The target is inorganic pyrophosphatase from Rhodococcus.

Target sequence: MSEDLFSALDHLAATSTVVIDRPRGSAHPRYPAAIYPLDYGYLDGTVSADGDGIDLFRGSAVGNGVVAMAVIADIDKKDVEVKILLDCTADEIGTAAAFLRDTLGLGITVLRREVS

Starting binder sequence: GYMMKLRELQRLQRKKARLRKKHAVIVKEFVKKQGEMEEKGASPADKAEMARINAKNAASHGKIEVVKAKERKVRKQMAEILAAILNQ

The two are predicted to dock like this:
């Protein structure tokens, strides 16, 4: 049985170091009025297109694993990016999505992990 | 050539690692101050100190982003060199 996407992301998160470089309550570096509503950082030990680790938001539900991912079209970078939502409650998924969409003005969609 | 660009990339990666270590100290300072404010409430002085820490955080992150931009440029140059070699 091949792993599904979220099981694979759980494995990556479990075998990588989570580095929080924008803790909850900190200001966005270019837009000081934009306050991070959750811890934000990356998985050190993974590689995205820019040579850095996979971006993430980290919520309060320790042990939930990777429960969603945001897919972002960044017009300025001319790029499509992924940010995983680690250990988030349903409310925190919505909070992260609203931050990306409404506060940062990014074109996003959210893919939630199916629960069955 | 390619090897010169590889050495430049490695230099940038070491610089980024040093900057990330310095950044982690600032993040710990932020988290510590935030915890103190949550436990004891936030005075105007606490809010001023948090603003200073946020400014340090933003400046530190900006330095890292400059290095990341240089890394992207060098990686693109390396890919161009390799493509030229493979088309011989």
């Amino acid at each position: 049985m091949s792993e599904d996407l979220f099981s694979a992301l759980d494995h990556l998160a479990a075998t990588s170091t989570v580095v929080i470089d924008r803790p909850r309550g900190s200001a966005h570096p270019r837009y000081p009025a934009a306050i991070y509503p959750l811890d934000y950082g990356y998985l050190d030990g993974t590689v995205s297109a820019d040579g850095d680790g996979i971006d993430l938001f980290r919520g309060s539900a320790v042990g939930n694993g990777v429960v969603a991912m945001a897919v972002i079209a960044d017009i300025d970078k001319k790029d499509v990016e992924v940010k995983i939502l680690l250990d988030c409650t349903a409310d925190e998924i919505g909070t992260a999505a609203a931050f990306l969409r409404d506060t940062l003005g990014l074109g996003i969609t959210v893919l939630r992990r199916e629960v069955s | 050539g390619y090897m010169m660009k590889l050495r430049e990339l490695q230099r940038l990666q070491r610089k980024k690692a040093r900057l990330r270590k310095k950044h982690a100290v600032i993040v710990k300072e932020f988290v510590k101050k935030q915890g103190e404010m949550e436990e004891k409430g936030a005075s105007p002085a606490d809010k001023a100190e948090m603003a200073r820490i946020n400014a340090k955080n933003a400046a530190s992150h900006g330095k890292i982003e400059v290095v990341k931009a240089k890394e992207r440029k060098v990686r693109k140059q390396m890919a161009e060199i390799l493509a030229a070699i493979l088309n011989q």

Every structure and binding outcome here comes from computational prediction, not from measurement.

## Mutant 1

Problem: How do Val27Phe in the starting binder's first helix and Ala58Tyr in its second affect predicted binding?

Solution: The mutant is expected to be a much weaker binder and is set aside. Binder Val27 originally rests against target Asp21 and Pro23, and binder Ala58 against target Pro29. The mutant cannot be placed reliably on the target. Aromatic rings may be too bulky for these close contacts, though neither can be blamed individually.

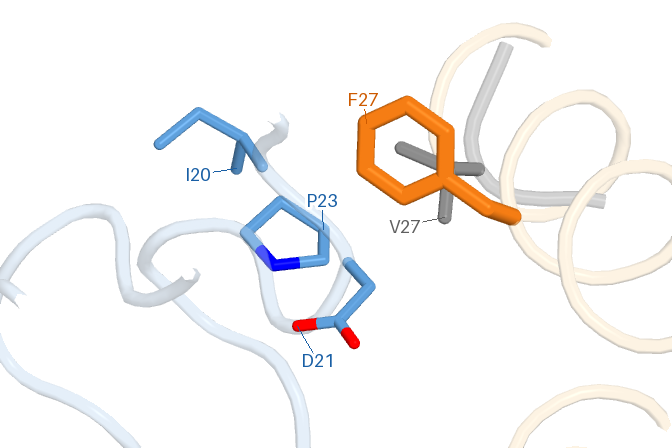
Val27Phe with target Ile20, Asp21 and Pro23, showing the old side chain in gray, the new one in orange and target residues in blue. Throughout, dashed lines are the polar contacts of just the one model drawn; the description keeps to bonds found in a majority of the models.

## Mutant 2

Problem: What follows from making His23Tyr and Asn54Trp in the starting binder?

Solution: A much weaker binder is expected, so neither is kept. His23, in the binder's first helix, hydrogen-bonds to the backbone of target Asp21; Asn54, in its second, does the same at target Ala27. No dependable bound arrangement emerges for the mutant. One or both larger rings may disrupt these short polar links to the target loop.

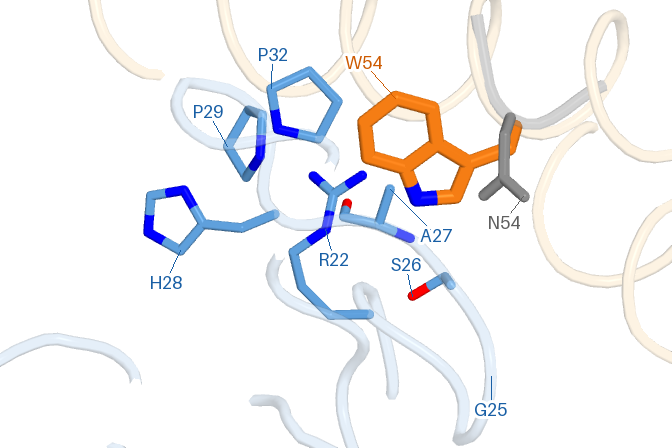
Asn54Trp, laid onto the earlier design's pose, with target residues including Gly25, Ser26, Ala27 and Pro29.

## Mutant 3

Problem: The binder's first helix receives Gln34Ile and Glu38Asp. How does it compare with the start?

Solution: It is expected to bind about equally well, and the start is retained. Binder Gln34 hydrogen-bonds to the backbone of target Arg24, whose side chain forms a salt bridge with binder Glu38. Neither the nonpolar isoleucine nor the shorter aspartate keeps a lasting contact, suggesting that both original links are dispensable here. A new contact between binder Asn54 and target Ala27 may partly compensate.

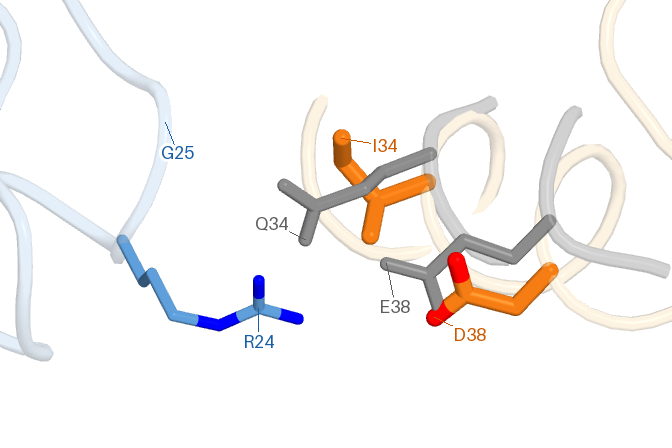
Gln34Ile and Glu38Asp with target Arg24 and Gly25.

## Mutant 4

Problem: What do Val27Glu and Lys68His do to the starting binder?

Solution: They are expected to make it a much weaker binder and are dropped. Glutamate puts a negative charge where valine meets target Pro23 and the acidic Asp21. In the second helix, mostly neutral histidine replaces a lysine that forms a salt bridge with target Asp52. Repulsion and lost attraction are both plausible, but the mutant's placement is too uncertain to show either.

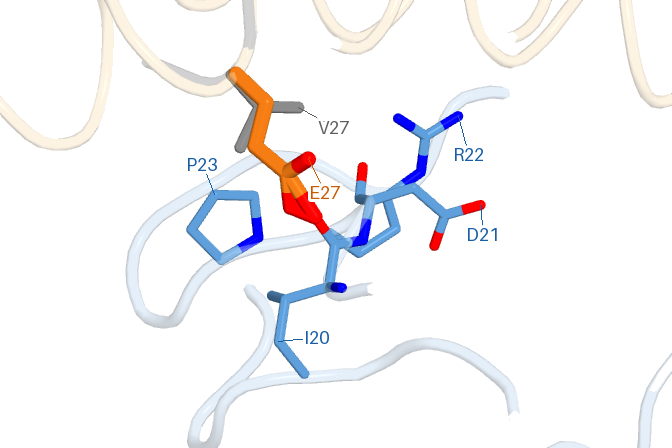
Val27Glu with target Ile20, Asp21, Arg22 and Pro23.

## Mutant 5

Problem: Arg20Glu and Glu38Lys reverse two charges on the binder's first helix. What is predicted?

Solution: This mutant is expected to be a weaker binder, leaving the start as the best design so far. Binder Arg20 lies against target Tyr42, hydrogen-bonds to it and pairs with target Asp52, while binder Glu38 pairs with target Arg24. Each reversal could turn a salt bridge into repulsion, although there is no trustworthy model of the new contacts.

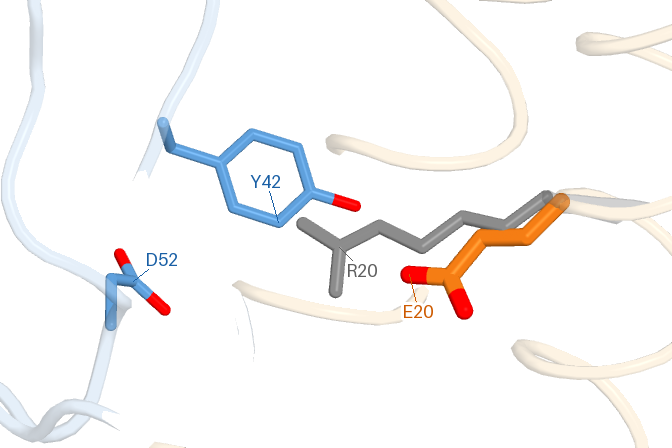
Arg20Glu with target Tyr42 and Asp52.

## Mutant 6

Problem: How does the starting binder respond to Val31Ile in its first helix?

Solution: Predicted binding is essentially unchanged, and valine stays. Both side chains only graze target Pro23, so the extra carbon appears to find little additional surface to cover.

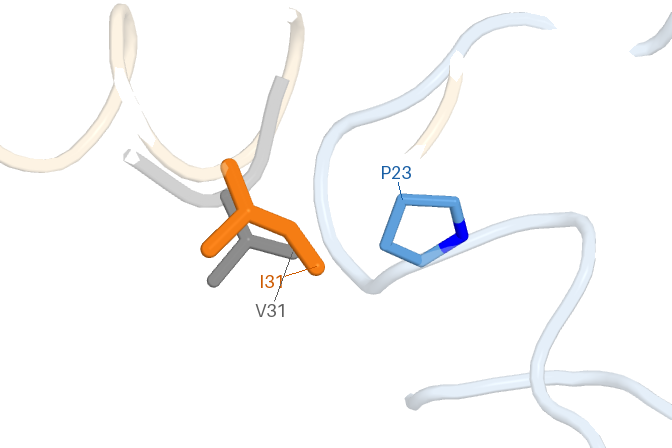
Val31Ile with target Pro23.

## Mutant 7

Problem: What is the effect of Gln34Arg alone on the starting binder?

Solution: The mutant is expected to be a much stronger binder and becomes the best design so far. Arginine preserves glutamine's hydrogen bond to the backbone of target Arg24, lies against that residue and adds a salt bridge to target Asp39. Its long chain and charged tip can serve several partners at once, apparently outweighing the cost of approaching the positive charge of target Arg24.

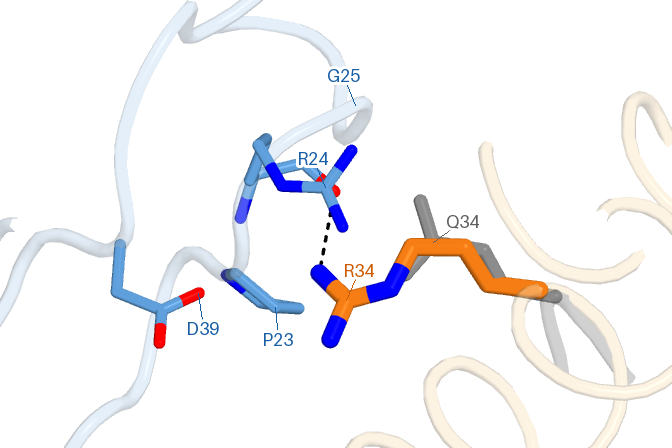
Gln34Arg with target Pro23, Arg24, Gly25 and Asp39.

## Mutant 8

Problem: With Arg34 in the binder, what comes of Phe30Gly in the first helix and Ala58Lys in the second?

Solution: The expected result is a weaker binder, which is not kept. The ring of binder Phe30 covers target Pro23, Gly25 and Ser26; glycine has no side chain to do so. Binder Lys58 only brushes target Pro29, where alanine sits snugly. The binder also shifts, and its His23 and Val27 lose touch with target Asp21. Lost packing at either substituted site could be responsible.

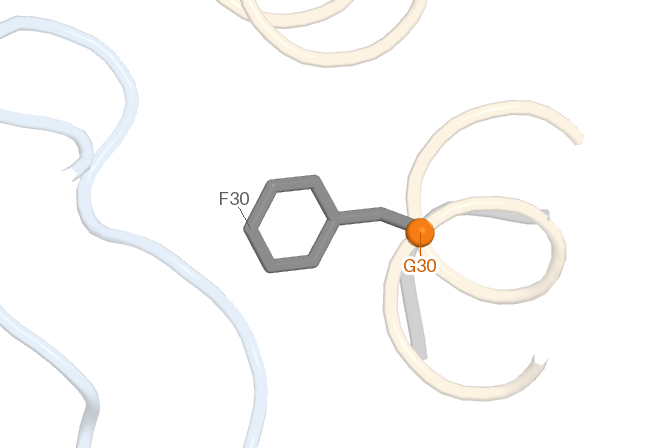
Phe30Gly, with the old binder laid onto the new pose and no target residue near enough to draw.

## Mutant 9

Problem: His23Gln and Val31Arg are added to the binder carrying Arg34. How does it fare?

Solution: It is expected to be a stronger binder, and both substitutions carry forward. Binder Arg31 trades valine's contact with target Pro23 for one with target Ile20, despite nearing the positive target Arg58. Binder Gln23 still touches target Asp21 but lacks histidine's backbone hydrogen bond. That aspartate gains a salt bridge with binder Arg20 and backbone hydrogen bonds with binder Asn57 and His61. These gains may outweigh the losses, which include the bridge from binder Arg34 to target Asp39.

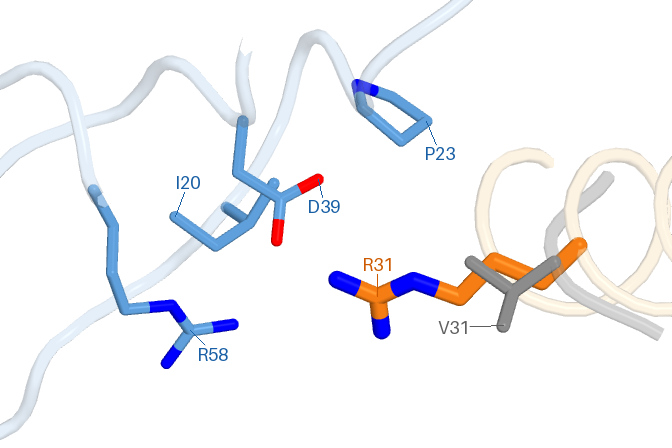
Val31Arg with target Ile20, Pro23, Asp39 and Arg58.

## Mutant 10

Problem: What happens when Gln23His puts histidine back into the best design so far?

Solution: A weaker binder is expected, so glutamine is retained. Histidine recovers its hydrogen bond to the backbone of target Asp21, but binder Arg20 and Asn57 lose their links to that residue. In this setting, glutamine seems to allow a more useful network among its neighbors.

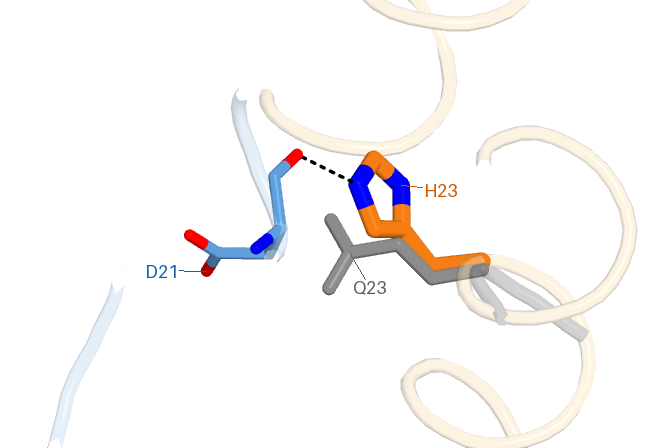
Gln23His with target Asp21.

## Mutant 11

Problem: Lys16Asn and Arg75Asn remove a positive charge from each binder helix. What is the outcome?

Solution: The mutant is expected to be a comparable binder and is not adopted. The salt bridge from binder Lys16 to target Asp52 dwindles to a faint contact, and binder position 75 loses its slight touch on target Gly51. The bridge may be redundant, since binder Arg20 and Lys68 also offer positive charge near that aspartate.

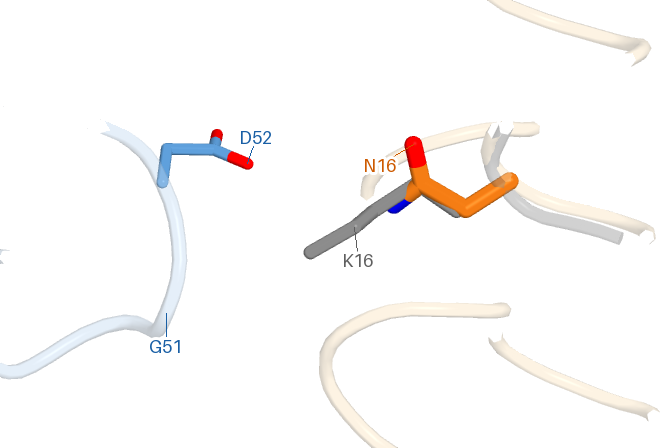
Lys16Asn with target Gly51 and Asp52.

## Mutant 12

Problem: How do Arg31Trp and Arg34Met change the best design so far?

Solution: Expected binding stays about level, and both arginines remain. Binder Trp31 keeps the contact with target Ile20, adds target Pro23 and removes a like charge near target Arg58. Binder Met34 gives up the contacts with target Arg24 and settles against target Gly25. Extra packing and reduced repulsion may offset the lost hydrogen bond. The salt bridge to target Asp39 is already absent from the parent, so it is not at stake.

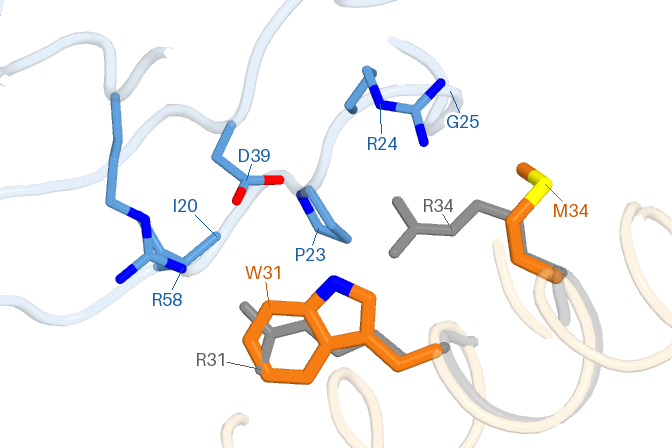
Arg31Trp and Arg34Met with target Ile20, Pro23, Arg24, Gly25, Asp39 and Arg58.

## Mutant 13

Problem: Gln23His is combined with His61Asn in the binder's second helix. What is predicted for the pair?

Solution: Together they are expected to give a stronger binder, which becomes the best design so far. Binder His23 and Asn61 both hydrogen-bond to the backbone of target Asp21. The smaller asparagine no longer presses against that residue but still touches target Arg22 and Pro29. Binder Arg34 regains its bridge to target Asp39, and binder Asn54 engages target Gly25 and Ser26, although binder Arg20 and Asn57 release target Asp21.

Since Gln23His alone is unfavorable in the same parent, His61Asn accounts for the reversal. It may leave room for both helices to settle along the loop.

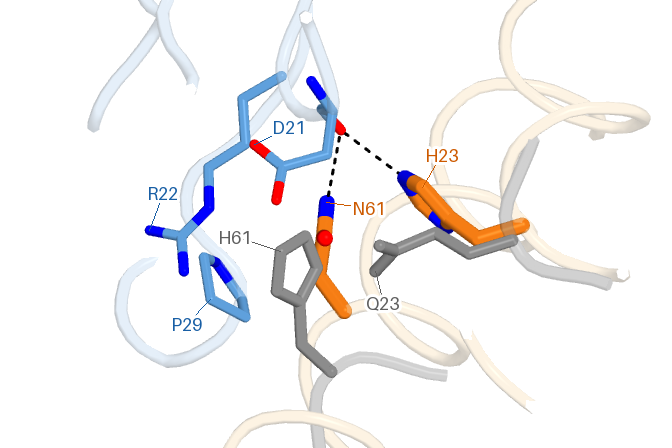
His61Asn and Gln23His with target Asp21, Arg22 and Pro29.

## Mutant 14

Problem: What does Lys56Arg, in the second helix, do to the best design so far?

Solution: No appreciable change in binding is expected, and lysine is kept. Neither side chain makes a persistent contact with the target, and the charge is the same.

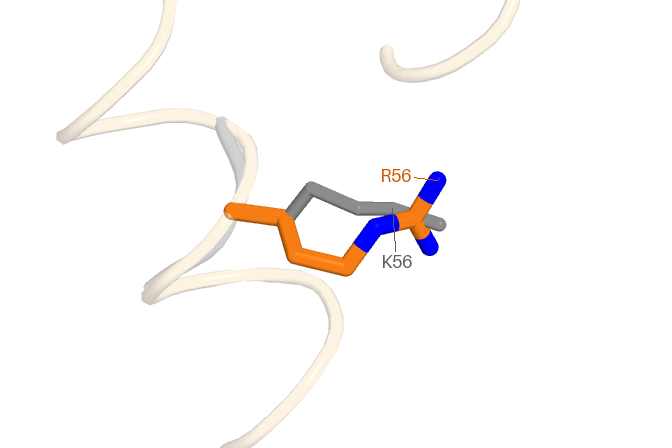
Lys56Arg, with no target residue close enough to draw.

## Mutant 15

Problem: The binder's second helix takes Asn54Tyr and Arg72Leu. How does the mutant compare?

Solution: It is expected to be a much weaker binder and is discarded. Binder Asn54 hydrogen-bonds to the backbone of target Gly25 and Ala27, whereas tyrosine merely leans on target Ser26 and Ala27. The bridge to target Asp39 passes from binder Arg34 to Arg31. Binder Leu72 makes no lasting contact but removes a like charge near target Lys77. The lost hydrogen bonds look the likelier cause, though neither substitution is tested alone.

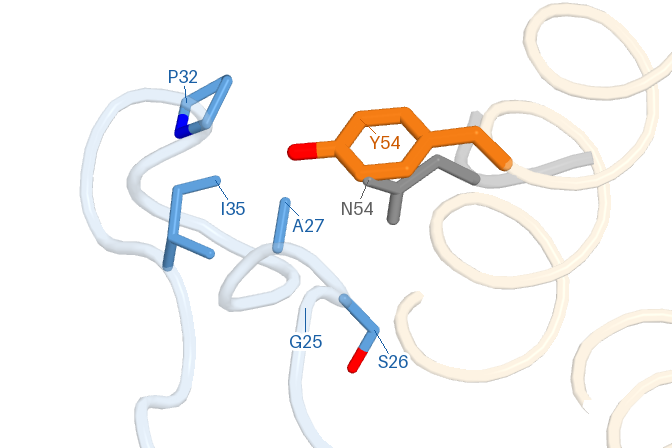
Asn54Tyr with target Gly25, Ser26, Ala27, Pro32 and Ile35.

## Mutant 16

Problem: Val27Leu and Phe30Tyr each enlarge a binder side chain a little. What results?

Solution: The expectation is a much weaker binder, so neither carries forward. Leucine keeps valine's contacts with target Asp21 and Pro23. Tyrosine still meets target Pro23 and hydrogen-bonds to the backbone of target Arg24, but leaves target Gly25 and Ser26. Binder His23 and Arg34 also lose their backbone hydrogen bonds, suggesting a fit so close that small additions disturb the neighbors.

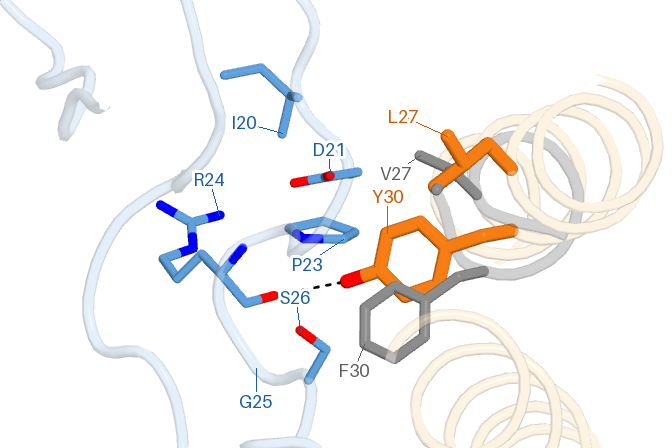
Phe30Tyr and Val27Leu with target Ile20, Asp21, Pro23, Arg24, Gly25 and Ser26.

## Mutant 17

Problem: How does the best design so far fare with Phe30Asn alone?

Solution: It is expected to become a much weaker binder, and phenylalanine stays. The small polar side chain reaches target Pro23 but not Gly25 or Ser26. Binder Val27 also loses target Pro23, and binder Asn54 its hydrogen bond to target Ala27, while binder Arg72 picks up target Lys77. The phenyl ring probably both covers the loop and steadies the contacts around it.

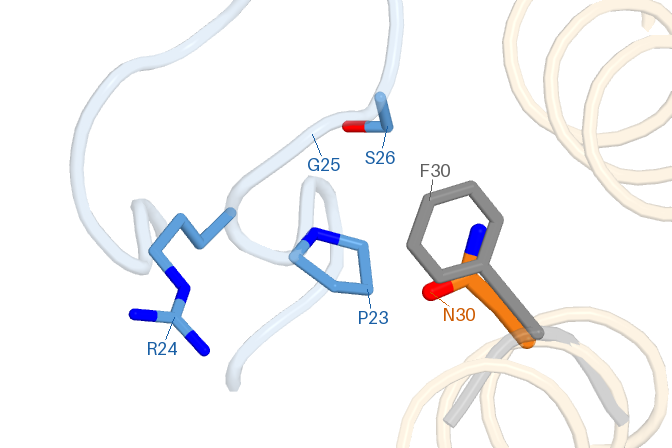
Phe30Asn with target Pro23, Arg24, Gly25 and Ser26.

## Mutant 18

Problem: What is predicted for His23Arg with Arg31Glu in the binder's first helix?

Solution: This pair is expected to yield a weaker binder and is not retained. Binder Arg23 forms a salt bridge with target Asp21 in place of the backbone hydrogen bond. Binder Glu31 loses target Ile20 and brings negative charge near target Asp39. Other losses include the hydrogen bonds from binder Asn54 to target Gly25 and binder Arg75 to target Asp50. The new bridge apparently cannot cover these costs, whichever substitution drives them.

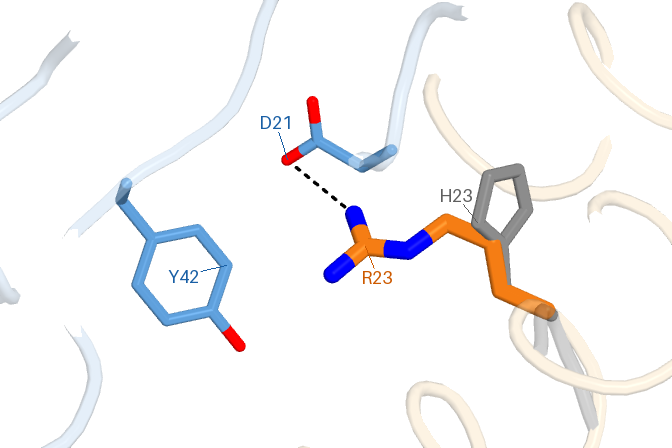
His23Arg with target Asp21 and Tyr42.

## What the predictions favor

The best design overall is mutant 13, which carries Val31Arg, Gln34Arg and His61Asn and is expected to be a much stronger binder than the start. Its interface is modelled with confidence.

Final binder sequence: GYMMKLRELQRLQRKKARLRKKHAVIVKEFRKKRGEMEEKGASPADKAEMARINAKNAASNGKIEVVKAKERKVRKQMAEILAAILNQ

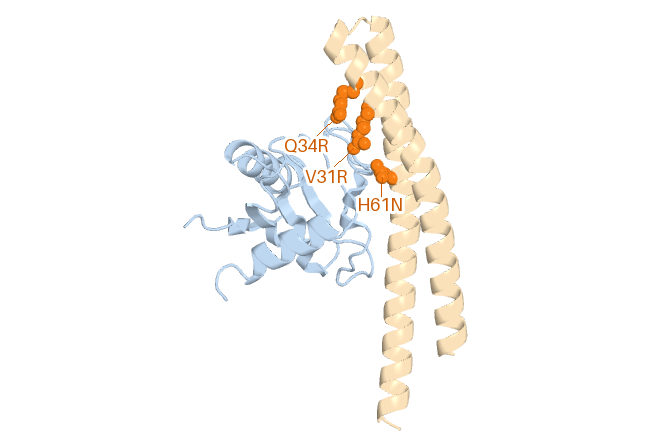
The whole final complex, with the target pale blue, the binder pale orange and side chains that differ from the start as orange spheres.

The predictions favor two helices fitted closely to the target loop from Asp21 to Pro29. Binder Phe30 supplies a broad nonpolar face for target Pro23, Gly25 and Ser26, supported by compact Val27. Binder His23, Asn54 and Asn61 supply hydrogen bonds to the loop's backbone. These choices depend on one another: glutamine is preferred at binder position 23 alongside His61, yet His23 with Asn61 does better still.

Around the loop, the predictions favor long, positive side chains facing the target's acids. Binder Arg34 reaches target Asp39, and binder Arg20 and Lys68 meet target Asp52, although the evidence for the latter two comes from paired substitutions. Binder positions 16, 56 and 75 appear more tolerant, and position 31 can reach target Ile20 with either arginine or tryptophan.

The predictions argue against shrinking binder Phe30. With less certainty about the individual substitutions, they also disfavor tyrosine there, added bulk at binder positions 27, 54 and 58, and glutamate at binder positions 20, 27 and 31, close to the target's aspartates.